Sequence changes in a nanobody designed against a BON domain-containing protein

The target is a BON domain-containing protein from an Acidobacteriota bacterium, and the sequence used may represent one domain of it. The site combines a helical surface with neighbouring loops, and presents aromatic, aliphatic and charged side chains as well as exposed backbone.

Target sequence: MEAEILSDGRVVLQGEVVRPTTSDDAENRVRRIESVSGVVNEIKVLSLSPRDSELRIALYRAIYDWNSPLFRYAMRAMPPIHIIVENGRVTLKGAVATQLESQLASNAANHVSGIFEVRNELRVDN

Starting nanobody (VHH) sequence: DVQLQASGGGSVQAGGSLRLSCVASQNIESFPTMGWYRQVPGSQRERVALIRDDETNYAGSVEGRFTISRDNAKNSIYLQMNNLKPEDSAVYYCRADSPPAYWGQGTQVTVSS

Modelled complex:
């Protein structure tokens, strides 16, 4: 999970967890910090359905392909592209360095069988 | 949740060897990537070695000295560390990308000159 501090003192939480209580606990811990003016909780609780889990694995392999420029992101301790699958619908969240990288991620996701929709919510941070 | 148990750390003289083990609480065969990272106080965790299927990837500073391996039957990955240097001193963490990513608790490696 990641935290980003905004200029107005709000903290943005991002990441993926499998339990709602993990997300709630993270938010509560950050909210107790006196200098924090608010919390924007963008942590996603992942679907545990077998189908969605299989799609998530296939998406991970496609997006973070060993030969892709995006593989360098998988090498990070906190890979910045978060792959959210619910009922065959995919949302890509997080940040990449360039618009090309954002497009590569969307293109990779769109080639995975069994996907109803790909929503690209990646930010491009120069 | 996937639980990862890392072990095998310890203190060793420069030039020595250690073997780290990481045991997962469930079958690892479907995990796209597993690996080892290390961290010294005050720094971010850094990649040491990754394994996906039979392909391996190493940080330049450890290539030729460290070997990552996987044993699916034991739900484990290993890191054989040879010719250890004081610069290798760190807490070593295993990671599994199921996805999502899961981390072990870490094991301390200390290399004395």
């Amino acid at each position: 999970m990641e935290a980003e501090i905004l200029s107005d003192g709000r903290v943005v939480l991002q990441g993926e967890v499998v339990r709602p209580t993990t997300s709630d606990d993270a938010e509560n811990r950050v909210r107790r910090i006196e200098s924090v003016s608010g919390v924007v909780n963008e942590i996603k609780v992942l679907s545990l359905s077998p189908r969605d889990s299989e799609l998530r694995i296939a998406l991970y392999r496609a997006i973070y392909d060993w030969n892709s420029p995006l593989f360098r992101y998988a090498m990070r301790a906190m890979p910045p592209i978060h792959i959210i699958v619910e009922n065959g619908r995919v949302t890509l969240k997080g940040a990449v360095a360039t618009q090309l990288e954002s497009q590569l991620a969307s293109n990779a996701a769109n080639h995975v069988s069994g996907i109803f929709e790909v929503r690209n919510e990646l930010r491009v941070d120069n | 949740d996937v639980q990862l148990q890392a072990s095998g750390g310890g203190s060793v003289q420069a030039g020595g060897s250690l073997r780290l083990s990481c045991v997962a609480s469930q079958n690892i065969e479907s995990f796209p990537t597993m690996g080892w990272y290390r961290q010294v106080p005050g720094s971010q965790r850094e990649r040491v070695a990754l394994i996906r299927d039979d392909e391996t990837n190493y940080a330049g500073s450890v290539e030729g000295r460290f070997t990552i391996s996987r044993d699916n039957a034991k739900n484990s990955i290993y890191l054989q560390m040879n010719n250890l240097k004081p610069e290798d001193s760190a807490v070593y963490y295993c990671r599994a990308d199921s996805p999502p990513a899961y981390w072990g608790q870490g094991t301390q490696v200390t290399v004395s000159s």

All structures and binding outcomes here are computed estimates of the interface, with no experiment behind them. Residues are numbered sequentially along each chain, not by an antibody scheme.

In the starting model, binder P32, T33, D97 and P99 gather around target Y60. CDR2 meets target R61, W66 and M75, while binder Y37 and R95 hydrogen-bond to the target backbone between A74 and A77. Each mutant is made from the running best, initially this design, and compared with it.

(1) S30D and T33A in CDR1 are combined with T56I in CDR2. Binder T33 rests on target Y60, while S30 and T56 only graze target I57 and W66, respectively. Predicted binding is greatly reduced, and the changes are dropped. No reliable pose emerges; lost packing against Y60 may contribute, but the three effects cannot be separated.

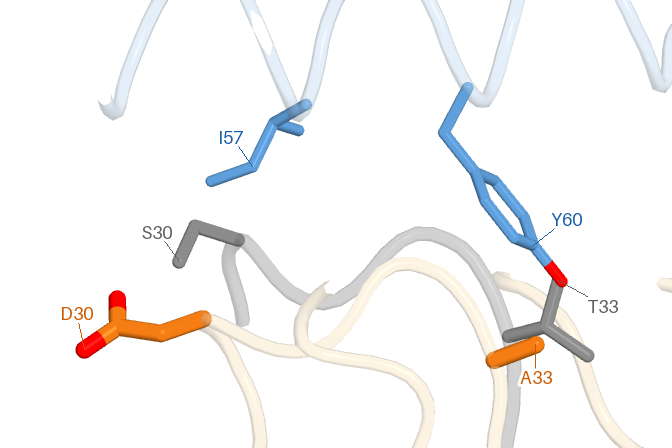
T33A and S30D are shown with target I57 and Y60, with old side chains in gray, new ones in orange and target residues in blue. Here and below, any dashes link polar atoms that lie close in one sampled model; the description keeps to bonds found in a majority of the models.

(2) P32L replaces a CDR1 proline that lies against target Y60 and R61. The change is predicted to be strongly deleterious and is not kept. The nanobody can no longer be placed with confidence, suggesting that proline's compact ring or its restraint of the loop matters here.

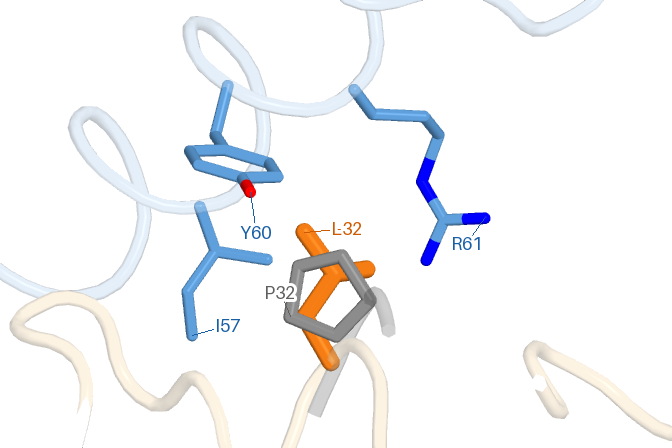
P32L is shown with target I57, Y60 and R61.

(3) P99A alters a CDR3 proline in contact with target R56, I57 and Y60. This mutant underperforms the starting design in silico. Alanine touches R56 and hydrogen-bonds to it through the binder backbone, but leaves I57 and Y60, and binder R95 loses contact with target P79. The new bond apparently does not repay the lost packing.

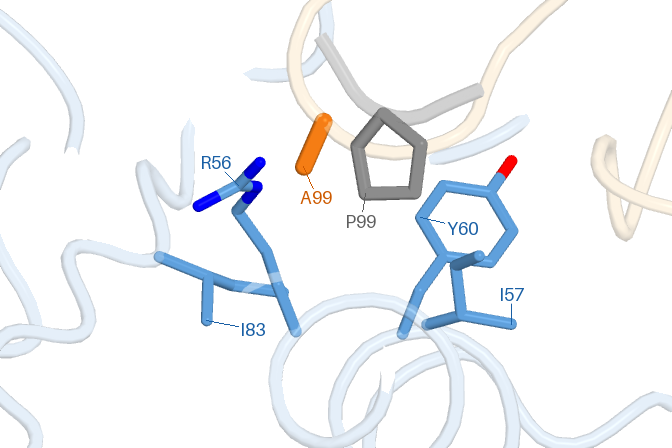
P99A is shown with target R56, I57, Y60 and I83.

(4) S30R, E55L and S98M make one change in each CDR. Both serines lie at the fringe of target I57, and binder E55 rests against target W66. Predicted binding is improved, and this mutant becomes the running best. Binder R30 forms a salt bridge with target E54, L55 lies on W66 and M98 on I57, while binder R95 loses contact with target P79. Charge pairing and added nonpolar contact are both plausible causes, which this comparison cannot distinguish.

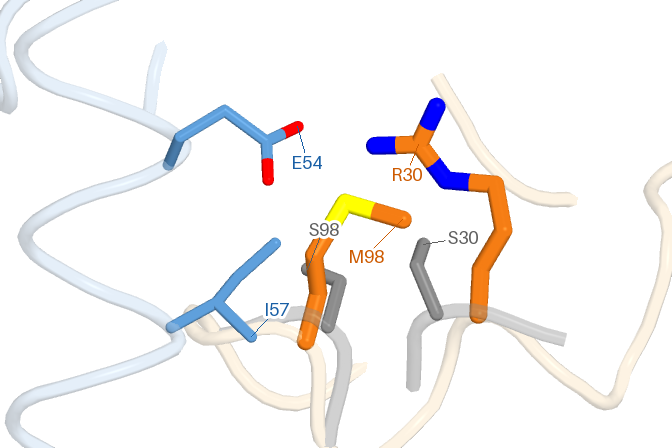
S30R and S98M are shown with target E54 and I57.

(5) T56R lengthens a CDR2 residue that makes marginal contact with target W66. Predicted binding is essentially unchanged, and threonine is retained. The arginine also only brushes W66, so the position seems peripheral.

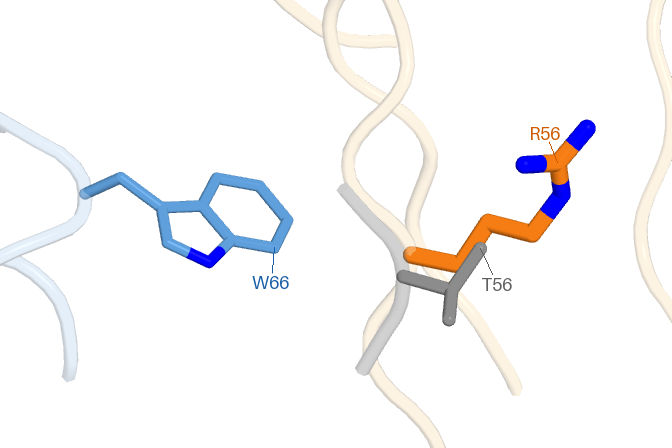
T56R is shown with target W66.

(6) M98F, P99V and Y102R all fall in CDR3. Binder M98 contacts target I57, P99 spans target R56, I57 and Y60, and Y102 just reaches target V18. The mutant is inferior by the score and is set aside. F98 still meets I57, V99 keeps only R56 and Y60, and R102 has no stable partner. Removing the proline is a likely cost, given mutant 3, although it is not isolated here.

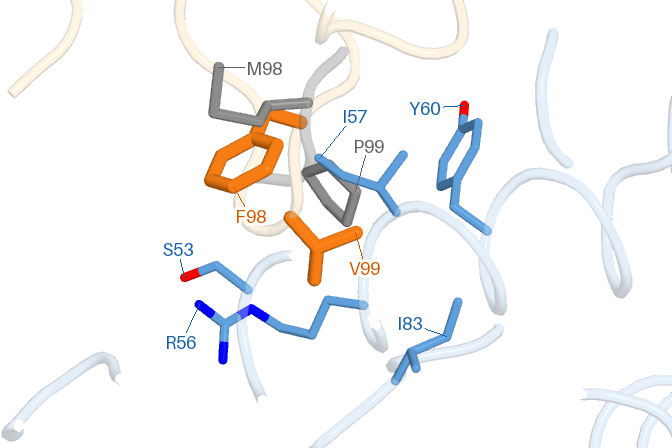
P99V and M98F are shown with target S53, R56, I57, Y60 and I83.

(7) N57D puts a negative charge on a CDR2 residue lying against target W66. The change is predicted to be roughly neutral and is not adopted. Aspartate preserves the contact, probably because it is so close to asparagine in shape.

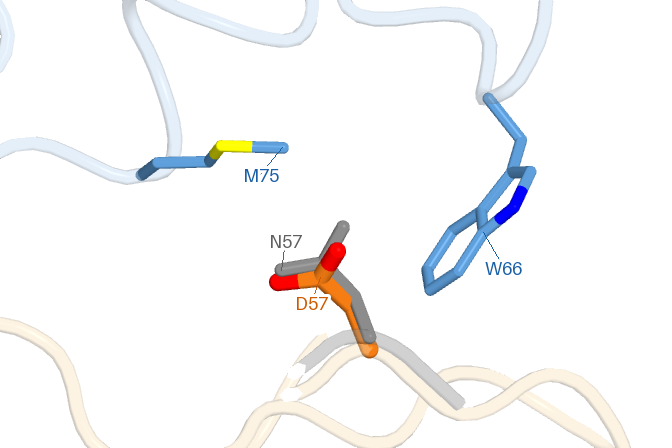
N57D is shown with target W66 and M75.

(8) M98S returns a CDR3 position to serine, removing the methionine that sits on target I57. The mutant outperforms the running best in silico and replaces it. Serine scarcely reaches I57, so the contacts do not explain the gain. The result implies that mutant 4 owes its advantage to S30R, E55L or both, and these are carried forward.

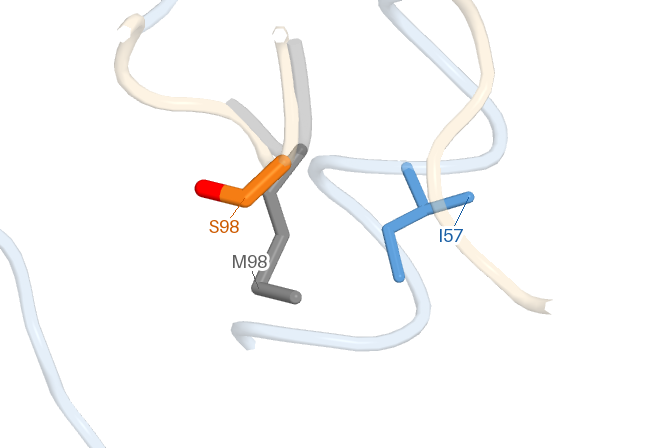
M98S is shown with target I57.

(9) L50I moves the branch point of a CDR2 side chain that contacts target F71 and M75. By the score the two designs are about level, and leucine stays. Isoleucine keeps M75 but loses F71, while binder T33 gains packing and a hydrogen bond with target Y60. These shifts may offset each other.

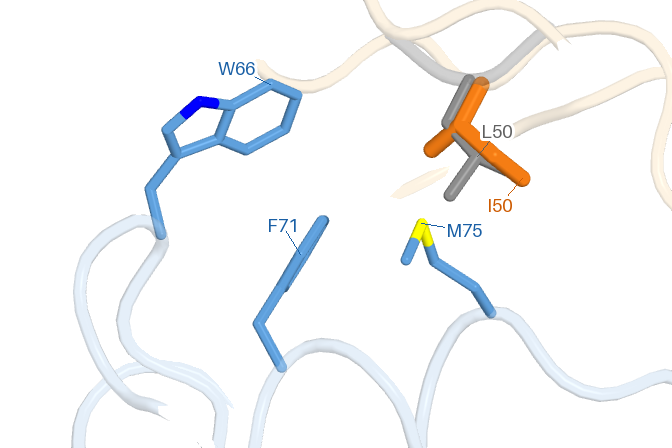
L50I is shown with target W66, F71 and M75.

(10) L55W places a large aromatic residue in CDR2 where leucine meets target W66. Predicted binding is sharply reduced, so leucine is kept. The model yields no dependable pose, possibly because a second indole ring is too bulky to fit beside W66.

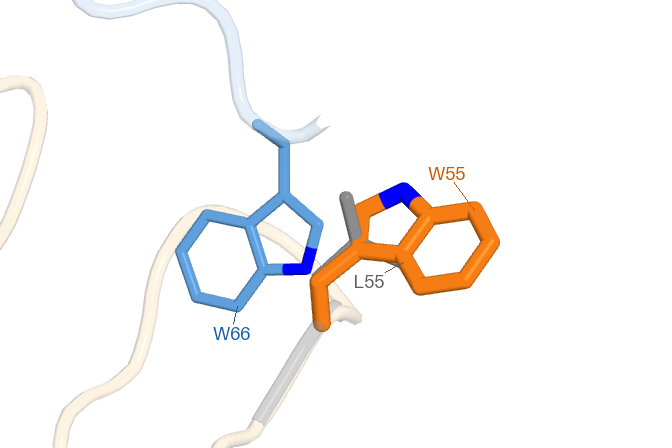
L55W is shown with target W66, with the mutant laid onto the earlier design's pose.

(11) D97L replaces a CDR3 aspartate that both hydrogen-bonds to target Y60 and lies against it. This mutant is far inferior by the score and is discarded. Leucine only skims target Y60 and A74. Binder R95 gains contact with target A77 but loses its bond to the A74 backbone, and binder P99 leaves target I57. The aspartate's polar contact thus appears to help position the rest of CDR3.

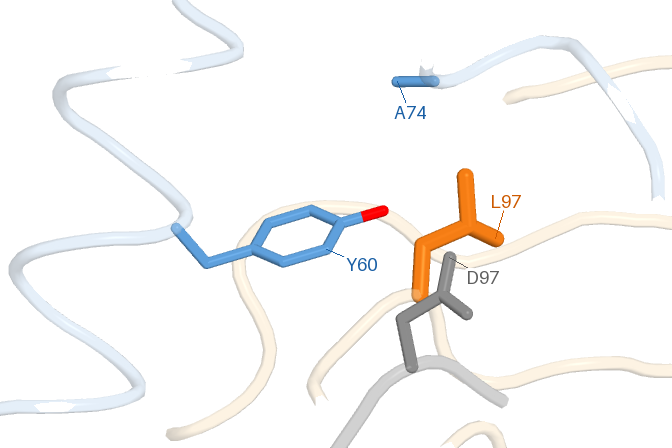
D97L is shown with target Y60 and A74.

(12) Y102T shrinks a CDR3 residue in glancing contact with target V18. The predicted effect is close to neutral, and the running best stands. Threonine makes no persistent target contact, which suggests that the tyrosine ring adds little to the interface.

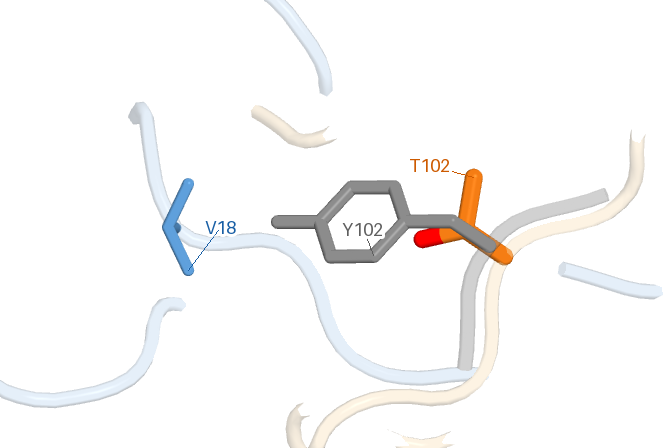
Y102T is shown with target V18.

(13) R30Y and P32I in CDR1 accompany R95Y in CDR3. Binder R30 pairs with target E54, P32 contacts target I57, Y60 and R61, and R95 hydrogen-bonds to the backbone of target A74, R76 and A77. The combination underperforms severely in silico and is not kept. No trustworthy pose is found. Tyrosine cannot reproduce arginine's charge or its several hydrogen-bond donors, but losing P32 might suffice, as in mutant 2.

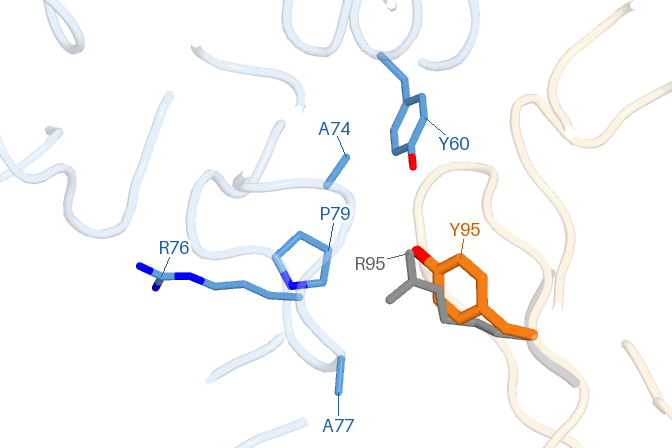
R95Y is shown with target Y60, A74, R76, A77 and P79, with the mutant laid onto the earlier design's pose.

(14) L55E restores the original CDR2 glutamate in place of the leucine on target W66. Predicted binding is reduced, and L55 remains. Glutamate now hardly meets the ring. Together with mutant 10, this suggests that W66 is better served by a nonpolar side chain of moderate size than by a charged or very large one.

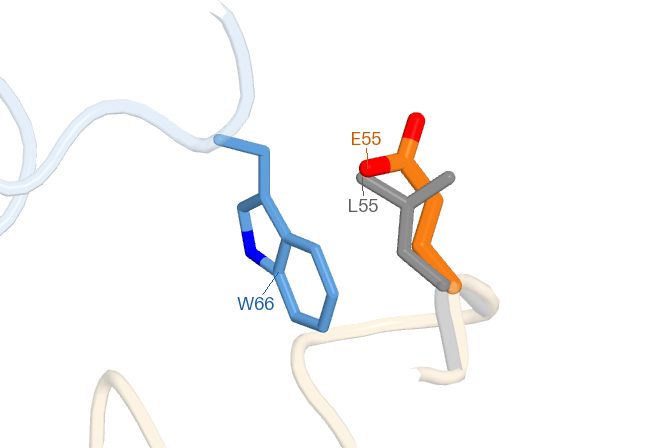
L55E is shown with target W66.

(15) T33L changes a CDR1 threonine that, in the running best, only lightly touches target Y60. The change is predicted to be beneficial, giving a new running best. Leucine contacts target Y60, F71 and A74, although binder R95 loses its bond to the target A77 backbone. The longer, nonpolar side chain probably fills a hydrophobic patch that threonine cannot span.

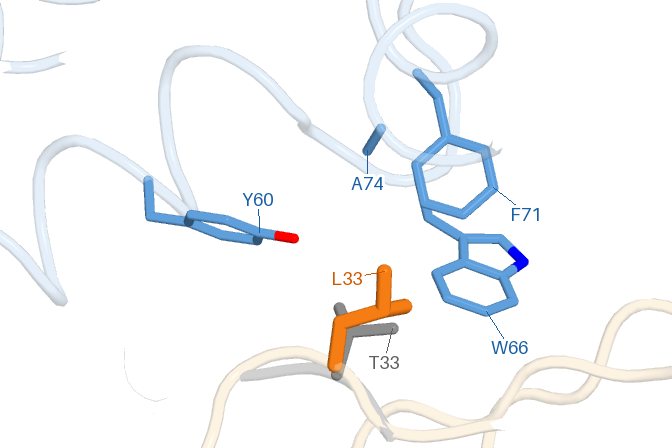
T33L is shown with target Y60, W66, F71 and A74.

(16) R30Y, R52S and R95L replace one arginine in each CDR. Binder R30 pairs with target E54, and R95 bonds to the backbone of target A74 and R76. Binder R52 bonds to the target Y64 backbone and lies against target W66 and the like-charged R61. Predicted binding is much reduced, and all three arginines are retained. The mutant adopts a different pose, with S52 against target L100 and no lasting contact from Y30 or L95. The lost polar bonds probably help set the orientation, though their separate roles are unresolved.

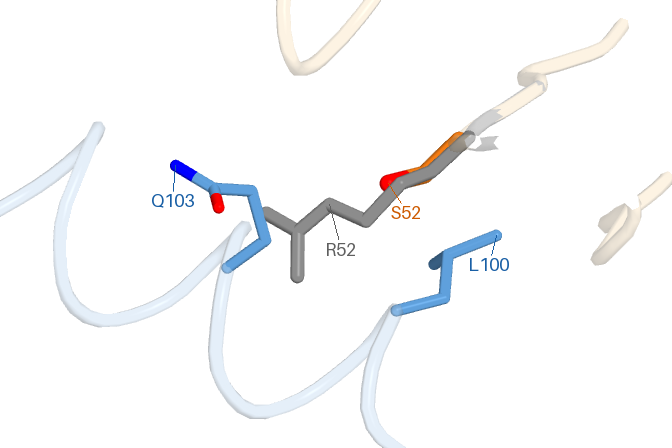
R52S is shown with target L100 and Q103, with the old binder laid onto the new pose.

(17) L33P substitutes proline for the CDR1 leucine contacting target Y60, F71 and A74. By the score this mutant is greatly inferior, and it is dropped. Its placement on the target is uncertain. Proline has less reach and no backbone NH, so it may both vacate the patch and distort the loop.

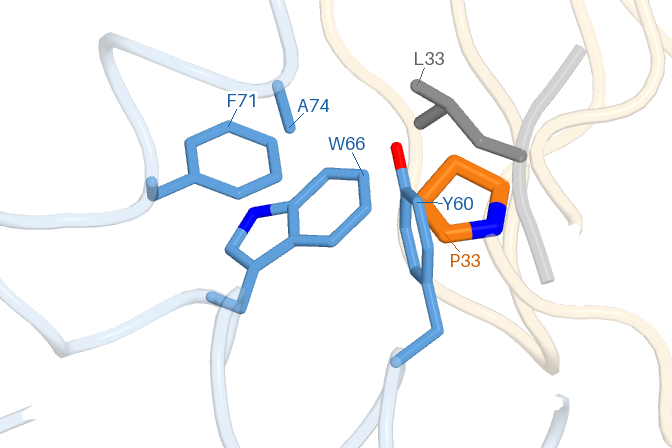
L33P is shown with target Y60, W66, F71 and A74.

(18) L50Y enlarges the CDR2 residue resting on target F71 and M75. The change is predicted to be highly deleterious and is not carried forward. Tyrosine keeps both contacts and adds target W66. Binder R52 gains contact with F71 and a bond to the target R61 backbone, while binder N57 loses W66. The ring may crowd its neighbours, but the contacts alone do not account for so large a penalty.

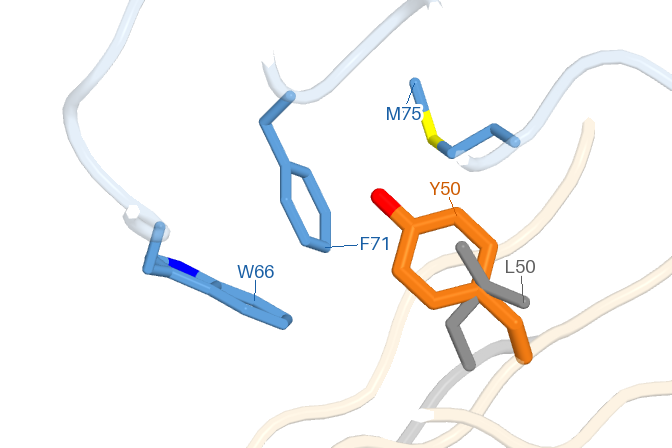
L50Y is shown with target W66, F71 and M75.

The best design overall is mutant 15, which carries S30R, T33L and E55L. It is far superior to the start by the score, and its interface is predicted with confidence.

Final nanobody sequence: DVQLQASGGGSVQAGGSLRLSCVASQNIERFPLMGWYRQVPGSQRERVALIRDDLTNYAGSVEGRFTISRDNAKNSIYLQMNNLKPEDSAVYYCRADSPPAYWGQGTQVTVSS

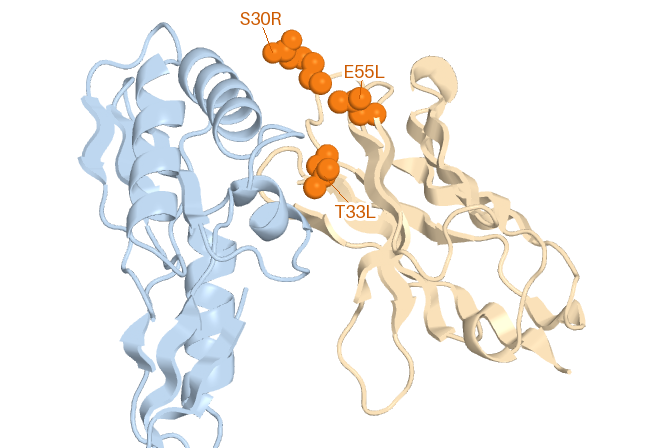
The final complex is shown with the target in pale blue, the binder in pale orange and the side chains that differ from the start as orange spheres.

The predictions favor a binder that covers target Y60, W66, F71 and M75 with medium-sized aliphatic side chains: leucine at binder positions 33 and 55, and leucine or isoleucine at 50. Around target Y60, they favor prolines at binder 32 and 99 and a hydrogen-bonding aspartate at 97. Binder R30, paired with target E54, and R52 and R95, bonded to the target backbone, appear worth keeping, although they are changed only in combinations. Binder positions 56, 57 and 102 tolerate the substitutions tried, and serine is preferred to methionine at 98, so added contact is not always a gain. The predictions disfavor bulky aromatics at binder 50 and 55, glutamate at 55, proline at 33, leucine at 97, and replacement of P32 or P99.